The binder covers a patch of helices and adjoining loops on a DUF4158 domain-containing protein from an unclassified Streptomyces. Aromatic and leucine side chains line this surface, with charged groups around its edges. All structures and binding effects described here are computed, and experiment could contradict them.

Target sequence: MARTPLDELVEHWTLLKDEQALVSGKRGVTRLGFAVLLKFYTQYGRFPRNRAQLPGEAVEFVARQVQVPASELESYDWTGRTAEALVQRAMRSRPRKVRTRKGGPVPPPTRCR

Starting binder: MSIKEMVEELYDMADEAAANLGKDDKLFEEFKEKLKEVKSQFPGHSLSALDNILEIIEFLRRRA

Co-folded model of the target and the binder:
Amino acid sequence: MARTPLDELVEHWTLLKDEQALVSGKRGVTRLGFAVLLKFYTQYGRFPRNRAQLPGEAVEFVARQVQVPASELESYDWTGRTAEALVQRAMRSRPRKVRTRKGGPVPPPTRCR
Amino acid sequence: MSIKEMVEELYDMADEAAANLGKDDKLFEEFKEKLKEVKSQFPGHSLSALDNILEIIEFLRRRA
Repeated sequence: MARTPLDELVEHWTLLKDEQALVSGKRGVTRLGFAVLLKFYTQYGRFPRNRAQLPGEAVEFVARQVQVPASELESYDWTGRTAEALVQRAMRSRPRKVRTRKGGPVPPPTRCR
Repeated sequence: MSIKEMVEELYDMADEAAANLGKDDKLFEEFKEKLKEVKSQFPGHSLSALDNILEIIEFLRRRA
């Protein structure tokens, strides 16, 4: 009997109890990056070196387990970027906030139209 | 040697170290020493993936 794609995901990409414990100490994209490094190695006997080597379905499956959106993996640093390059990527994604001149709570602004 | 070439070498060493745990643990020690050396040569670069790989190999060693 041929195995289904789901059977393959469950067998090779499910975090075991001790692996979950190891991942739980990490945050953000590092949780996802670490988990995919670990599970890829355990399946293929080598470490992945870029995002393109990771099956999209496997990344999604692992992402759900570690509660990190799969899209976050695009910011995982496979190649050793400079600190300046990493800051620049983060600043491009930073949301804008409107600051008040005075301390204390301010009601939401009326739309300007 | 460029940072890109050294990172590729580190990935090769990591694959070999993990594959030889219990058979030749000196390969993991060599990986750790090389990673430390590259960090010293390129202090302005983050090597997050390789740090994670080091931790994974430590985990695999404990499991073995």

The binder meets the target through its first helix, its third helix and the loop preceding the third. Each variant is compared with the parent sequence, the best design up to that point. Mutated residues always belong to the binder, and the partners they touch belong to the target.

In H45L/E55I, the loop residue His45 gives up a place where it hydrogen-bonds to the Gly80 backbone and touches Thr82, while Glu55 originally pairs with Lys26 and rests on Leu22 and Phe34. The predicted effect is negative. Leu45 lies against Gly80 and Ala83, and Ile55 keeps only Phe34. Nonpolar side chains can supply neither the hydrogen bond nor the salt bridge, which probably accounts for the loss.

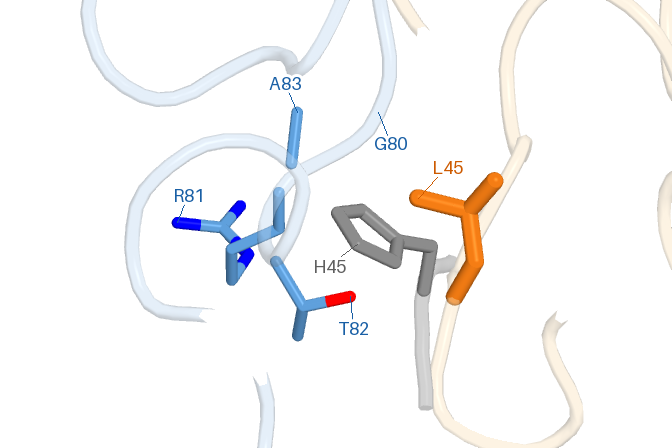
H45L near the target's Gly80, Thr82 and Ala83, with the old binder laid onto the new pose (old side chain gray, new orange, target residues blue). These views use one predicted model apiece and draw its polar contacts as dashes; only those that persist from model to model count as bonds in the text.

I53N/F59Y alters two residues of the third helix: Ile53, which touches Leu37 and Phe47, and Phe59, which lies across Asp18, Glu19, Leu22 and Leu38. The variant ranks about level with the parent sequence and is not kept. Asn53 loses Leu37, whereas Tyr59 retains the ring's contacts and adds a hydrogen bond to Asp18. A loss and a gain may be cancelling.

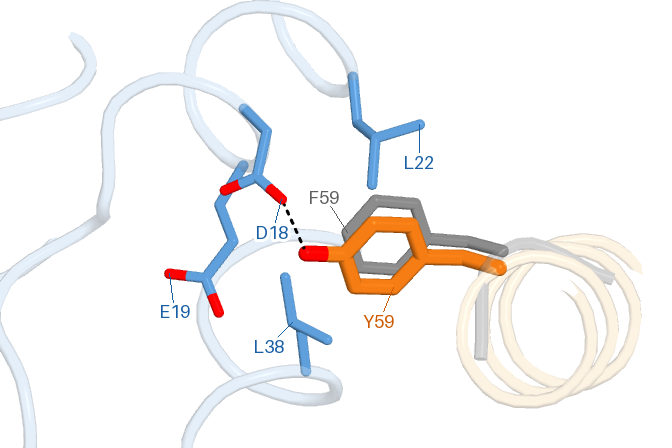
F59Y beside the target's Asp18, Glu19, Leu22 and Leu38.

A14F/F59K replaces the same phenylalanine along with Ala14, which sits against Phe47. This variant is much less likely to bind, by the model. Lys59 holds only Leu22 and makes no salt bridge with the nearby acids, suggesting that a flexible chain is a poor substitute for the ring. Phe14 hardly reaches Phe47, and the binder's neighboring Asp15 loses its bond to that residue's backbone.

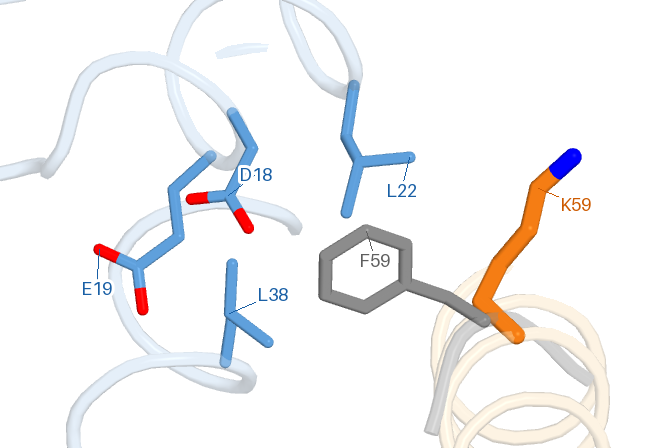
F59K with the target's Asp18, Glu19, Leu22 and Leu38.

S48A/F59Y pairs the tyrosine with a mutation of Ser48, which only grazes Tyr76. The calculation favors this variant, and it becomes the parent sequence. Ala48 makes little contact itself, and Tyr59 covers Asp18, Leu22 and Leu38. New hydrogen bonds join the binder's Ser46 and Ala49 to Asp77, and its Asn52 to the Thr30 backbone, although its Arg63 loses a salt bridge to Asp18. Alanine's preference for helices may help seat this segment, but neither mutation is tested alone.

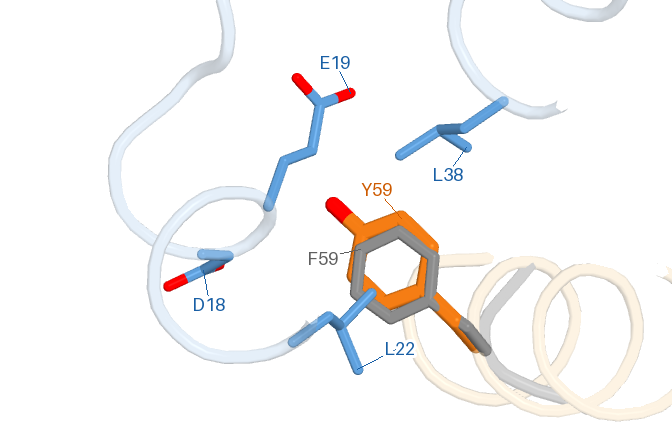
F59Y and the surrounding target residues Asp18, Glu19, Leu22 and Leu38.

D12L/A49K changes Asp12, a salt-bridge partner of the target's Arg49, and the binder's Ala49, which nestles against Tyr76 and Trp78 and shares a backbone hydrogen bond with Asp77. The pair is expected to reduce affinity sharply. Lys49 reaches the backbones of Pro48, Arg49 and Trp78 but loses the Asp77 bond, and Leu12 cannot pair with arginine. The extra contacts apparently fail to repay a lost salt bridge and a charge placed in close quarters.

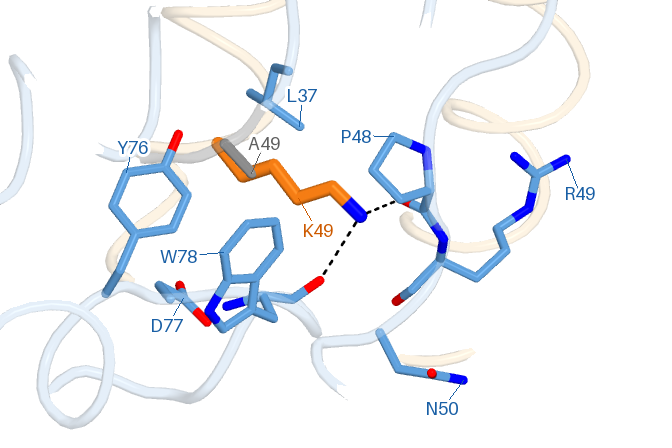
A49K among the target's Leu37, Pro48, Arg49, Tyr76, Asp77 and Trp78.

In N52M/L60F, the outgoing Asn52 bonds to Tyr76 and the Thr30 backbone while touching Phe34, and Leu60 leans on Tyr41. The variant ranks far lower. Met52 spreads from Thr30 to Leu37 and Tyr76 without hydrogen bonds, and Phe60 adds Leu38 and Thr42. The binder's bonds to Asp77 also vanish, so the added bulk may disturb the polar fit.

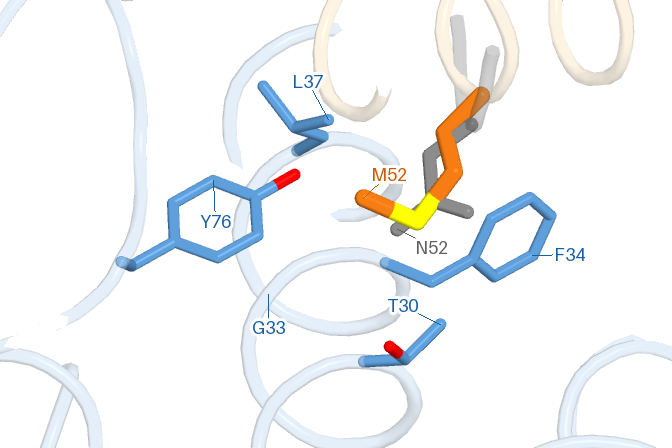
N52M next to the target's Thr30, Gly33, Phe34, Leu37 and Tyr76.

L47P/L60V mutates the loop residue Leu47, which brushes Asp77 and Gly80, and again replaces Leu60 over Tyr41. The calculation disfavors it. Pro47 lies along Asp77 through Gly80, and Val60 still touches Tyr41, but the binder's His45 loses packing on Gly80 and Arg81. Proline may constrain the loop awkwardly, or valine may suit the helix less well.

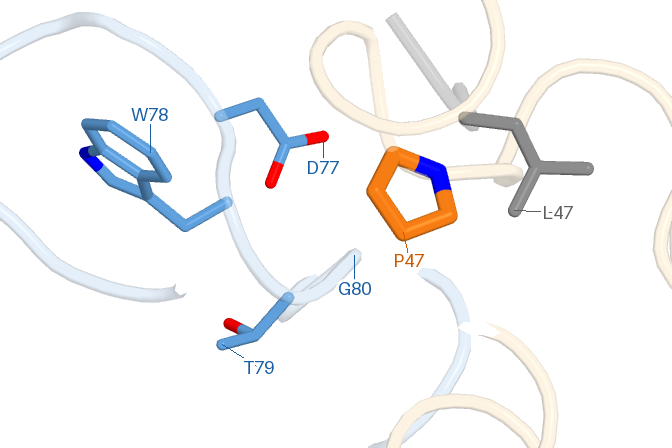
L47P along the target's Asp77, Trp78, Thr79 and Gly80.

A49L/I53L places leucine at both Ala49, beside Tyr76 and Trp78, and Ile53, over Leu37 and Phe47. By the model, binding becomes less likely. Leu49 trades Trp78 for Thr30 and bonds to Tyr76 instead of Asp77, while Leu53 loses Leu37. As with lysine, a larger residue at position 49 seems to upset the backbone pairing.

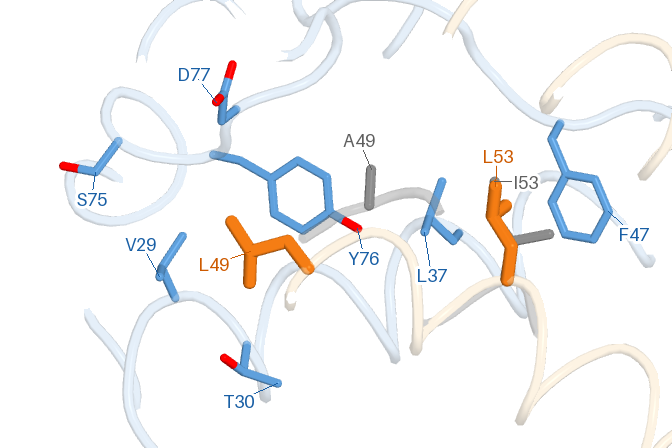
A49L/I53L with the target's Thr30, Leu37, Phe47, Tyr76 and Asp77.

A18Y/I53W introduces aromatic rings at Ala18, which faces Tyr41, and at Ile53, with its Leu37 and Phe47 contacts. The predicted effect is strongly negative. Tyr18 gains Gly45, but Trp53 touches only Phe47, and the binder's Asp15 loses its backbone partner there. The rings may be too large to let the helices settle around the target's Phe47.

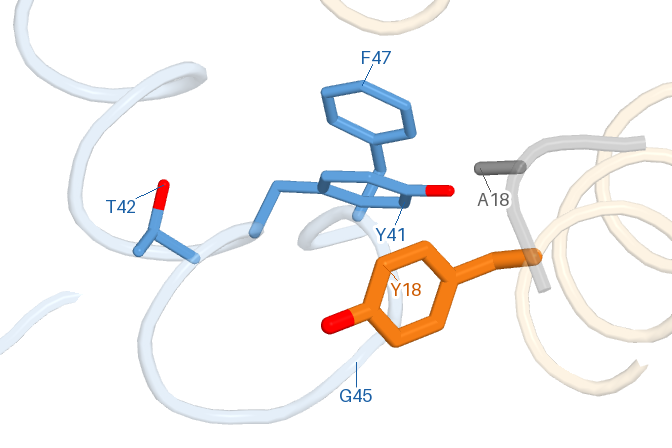
A18Y near the target's Tyr41, Thr42, Gly45 and Phe47.

Y11M/I53L combines the leucine at Ile53 with a mutation of Tyr11, which lies on Arg49 and hydrogen-bonds to the Trp78 backbone. It ranks lower than the parent sequence. Leu53 keeps both Leu37 and Phe47 this time, and Met11 still touches Arg49. The missing tyrosine hydroxyl, and with it the Trp78 bond, is a plausible cause.

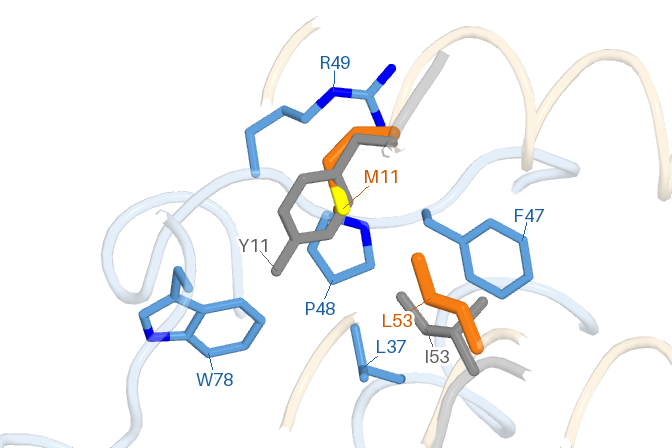
Y11M/I53L with the target's Leu37, Phe47, Arg49 and Trp78.

Y11P/L60F removes that tyrosine from Arg49 and Trp78 and exchanges Leu60, on Tyr41, for phenylalanine. A large reduction in affinity is expected. The binder shifts on the target, with Pro11 against Arg49 and Thr79 and Phe60 again reaching Leu38 and Thr42. Proline cannot make the Trp78 bond and probably distorts the first helix, though Phe60 may share responsibility.

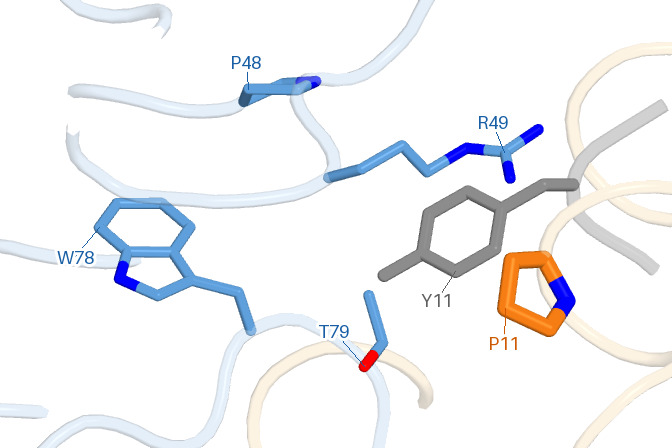
Y11P beside the target's Pro48, Arg49, Trp78 and Thr79.

K4M/I56E changes Lys4, which has no consistent partner, and Ile56, which is surrounded by Phe34, Leu37, Leu38 and Phe47. The variant is heavily disfavored by the calculation, and no reliable binding arrangement emerges. The likeliest explanation is the cost of burying a carboxylate in a nonpolar pocket with nothing to balance its charge.

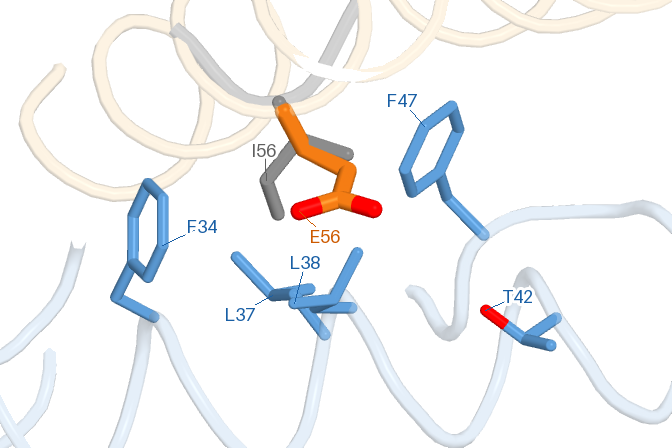
I56E laid onto the earlier design's pose, among the target's Phe34, Leu37, Leu38 and Phe47.

I53T/E55D shortens Ile53, on Leu37 and Phe47, and Glu55, which pairs with Lys26 and touches Phe34. The model makes this variant less likely to bind. Thr53 keeps its partners and Asp55 keeps the salt bridge, but the Phe34 contact goes, as does the bond from the binder's Ala49 to Asp77. Both new residues offer less nonpolar surface and are poorer helix formers, either of which could matter.

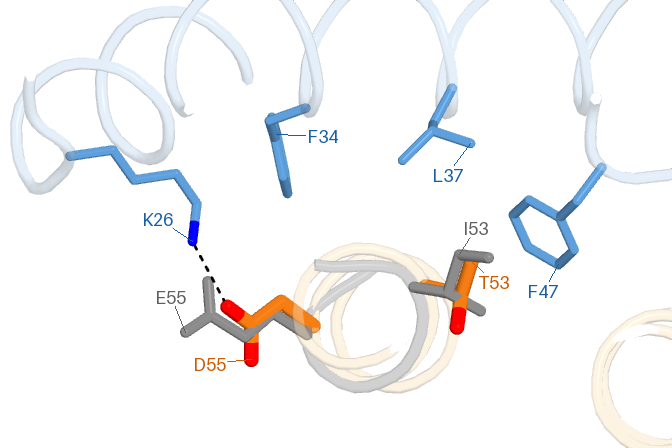
I53T/E55D facing the target's Lys26, Phe34, Leu37 and Phe47.

A14E/I57M replaces Ala14 and Ile57, both of which touch the target's Phe47. Its predicted effect is negative. The new residues retain that contact, and Glu14 pairs with Arg81, but the binder moves: its Tyr11 leaves the Trp78 backbone and its Asp12 leaves Arg49. The new salt bridge seems to come at the expense of established interactions.

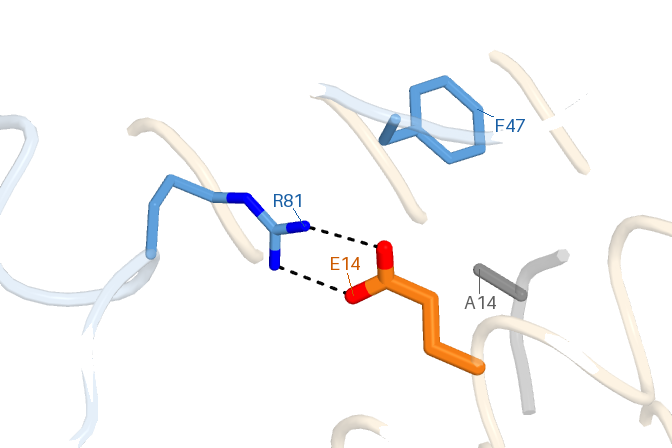
A14E with the target's Phe47 and Arg81.

D15E/R63K conserves both charges. Asp15 touches Arg46, bonds to the Phe47 backbone and pairs with Arg49, while Arg63 makes only glancing contact with Glu19. Essentially no change in affinity is expected, and the parent sequence stands. Glu15 preserves the aspartate's interactions and Lys63 pairs with Asp18, so these sites appear to tolerate a change in length.

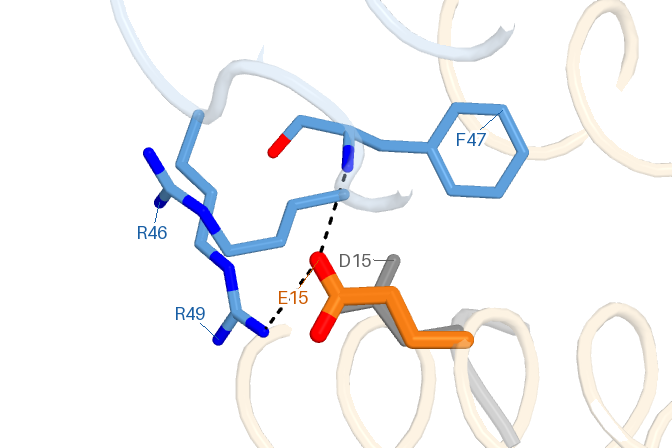
D15E beside the target's Arg46, Phe47 and Arg49.

N52Y/E55D revisits Asn52, bonded to Thr30 and Tyr76, and Glu55, the partner of Lys26 and Phe34. The result ranks far below the parent sequence. Tyr52 bonds to Thr30 but loses the Tyr76 hydrogen bond and the Phe34 contact, and Asp55 now scarcely reaches either partner. Since Asp55 holds its salt bridge in I53T/E55D, the bulky ring may be displacing the helix.

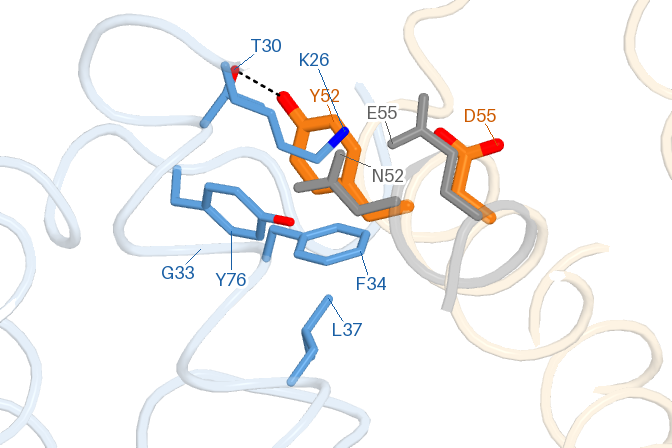
N52Y/E55D near the target's Lys26, Thr30, Phe34, Leu37 and Tyr76.

A18I/N52Q enlarges Ala18, against Tyr41, and lengthens Asn52, between Thr30, Phe34 and Tyr76. The calculation disfavors the combination. Gln52 keeps the hydrogen bonds and adds one to the Phe34 backbone, and Ile18 gains Phe47. However, the binder's Ala14 loses Phe47 and its Tyr59 loses Asp18 and Leu38, suggesting that local gains loosen the fit elsewhere.

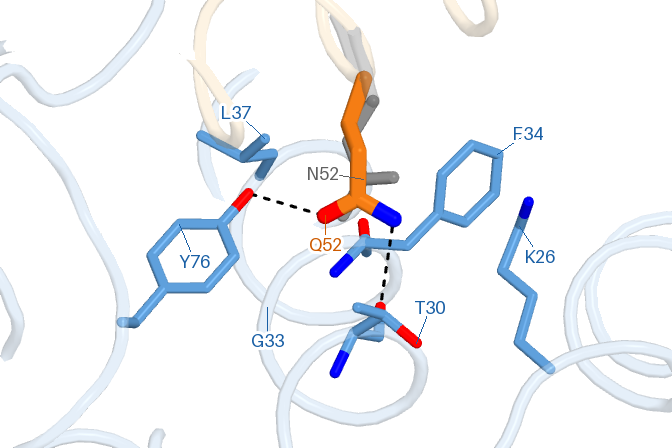
N52Q among the target's Thr30, Gly33, Phe34, Leu37 and Tyr76.

I3L/A64Q alters the chain ends, where Ile3 just brushes Gly80 and Ala64 has no lasting contact. It is expected to enhance affinity and becomes the parent sequence. Leu3 only skims Thr79 and Gly80, Gln64 remains free, and the binder's Leu47 settles onto Gly80. These small differences do not clearly explain the gain.

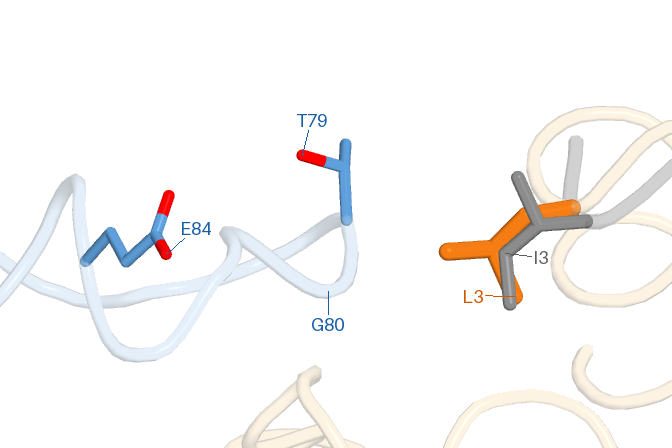
I3L near the target's Thr79, Gly80 and Glu84.

The best design overall carries I3L/S48A/F59Y/A64Q. It ranks higher than the start and has a confidently predicted interface, in which its Tyr59 hydrogen-bonds to the target's Asp18.

Final binder: MSLKEMVEELYDMADEAAANLGKDDKLFEEFKEKLKEVKSQFPGHSLAALDNILEIIEYLRRRQ

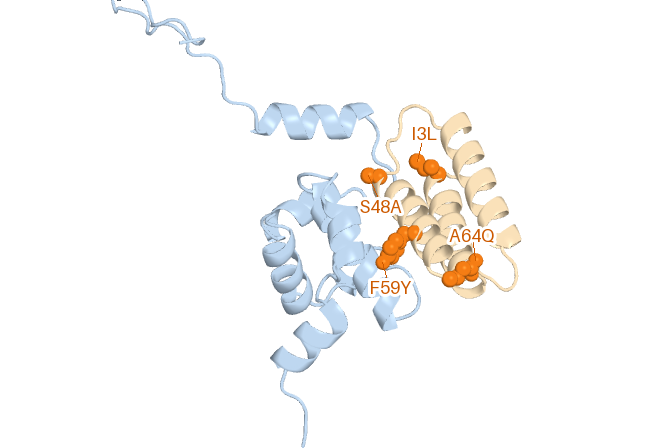
The final complex, with the target pale blue, the binder pale orange and side chains that differ from the start as orange spheres.

For this target, the predictions favor a nonpolar center with precisely fitted polar contacts around it, although paired mutations leave individual contributions uncertain. The binder's Ile56 fills the pocket of Phe34, Leu37, Leu38 and Phe47, flanked by Ile53, Ile57 and Leu60, and an aromatic ring at position 59 covers Leu22 and Leu38. Acids at binder positions 8, 12 and 15 meet the target's Arg49, and Glu55 meets its Lys26. The binder's Tyr11, His45, Ser46 and Asn52 supply hydrogen bonds, chiefly to the target loop running from Tyr76 to Arg81, while positions 14, 18 and 49 are best left as alanine. The calculations argue against charge at position 56, lysine at 59, proline in the first helix, and larger side chains that gain contacts at the cost of existing hydrogen bonds.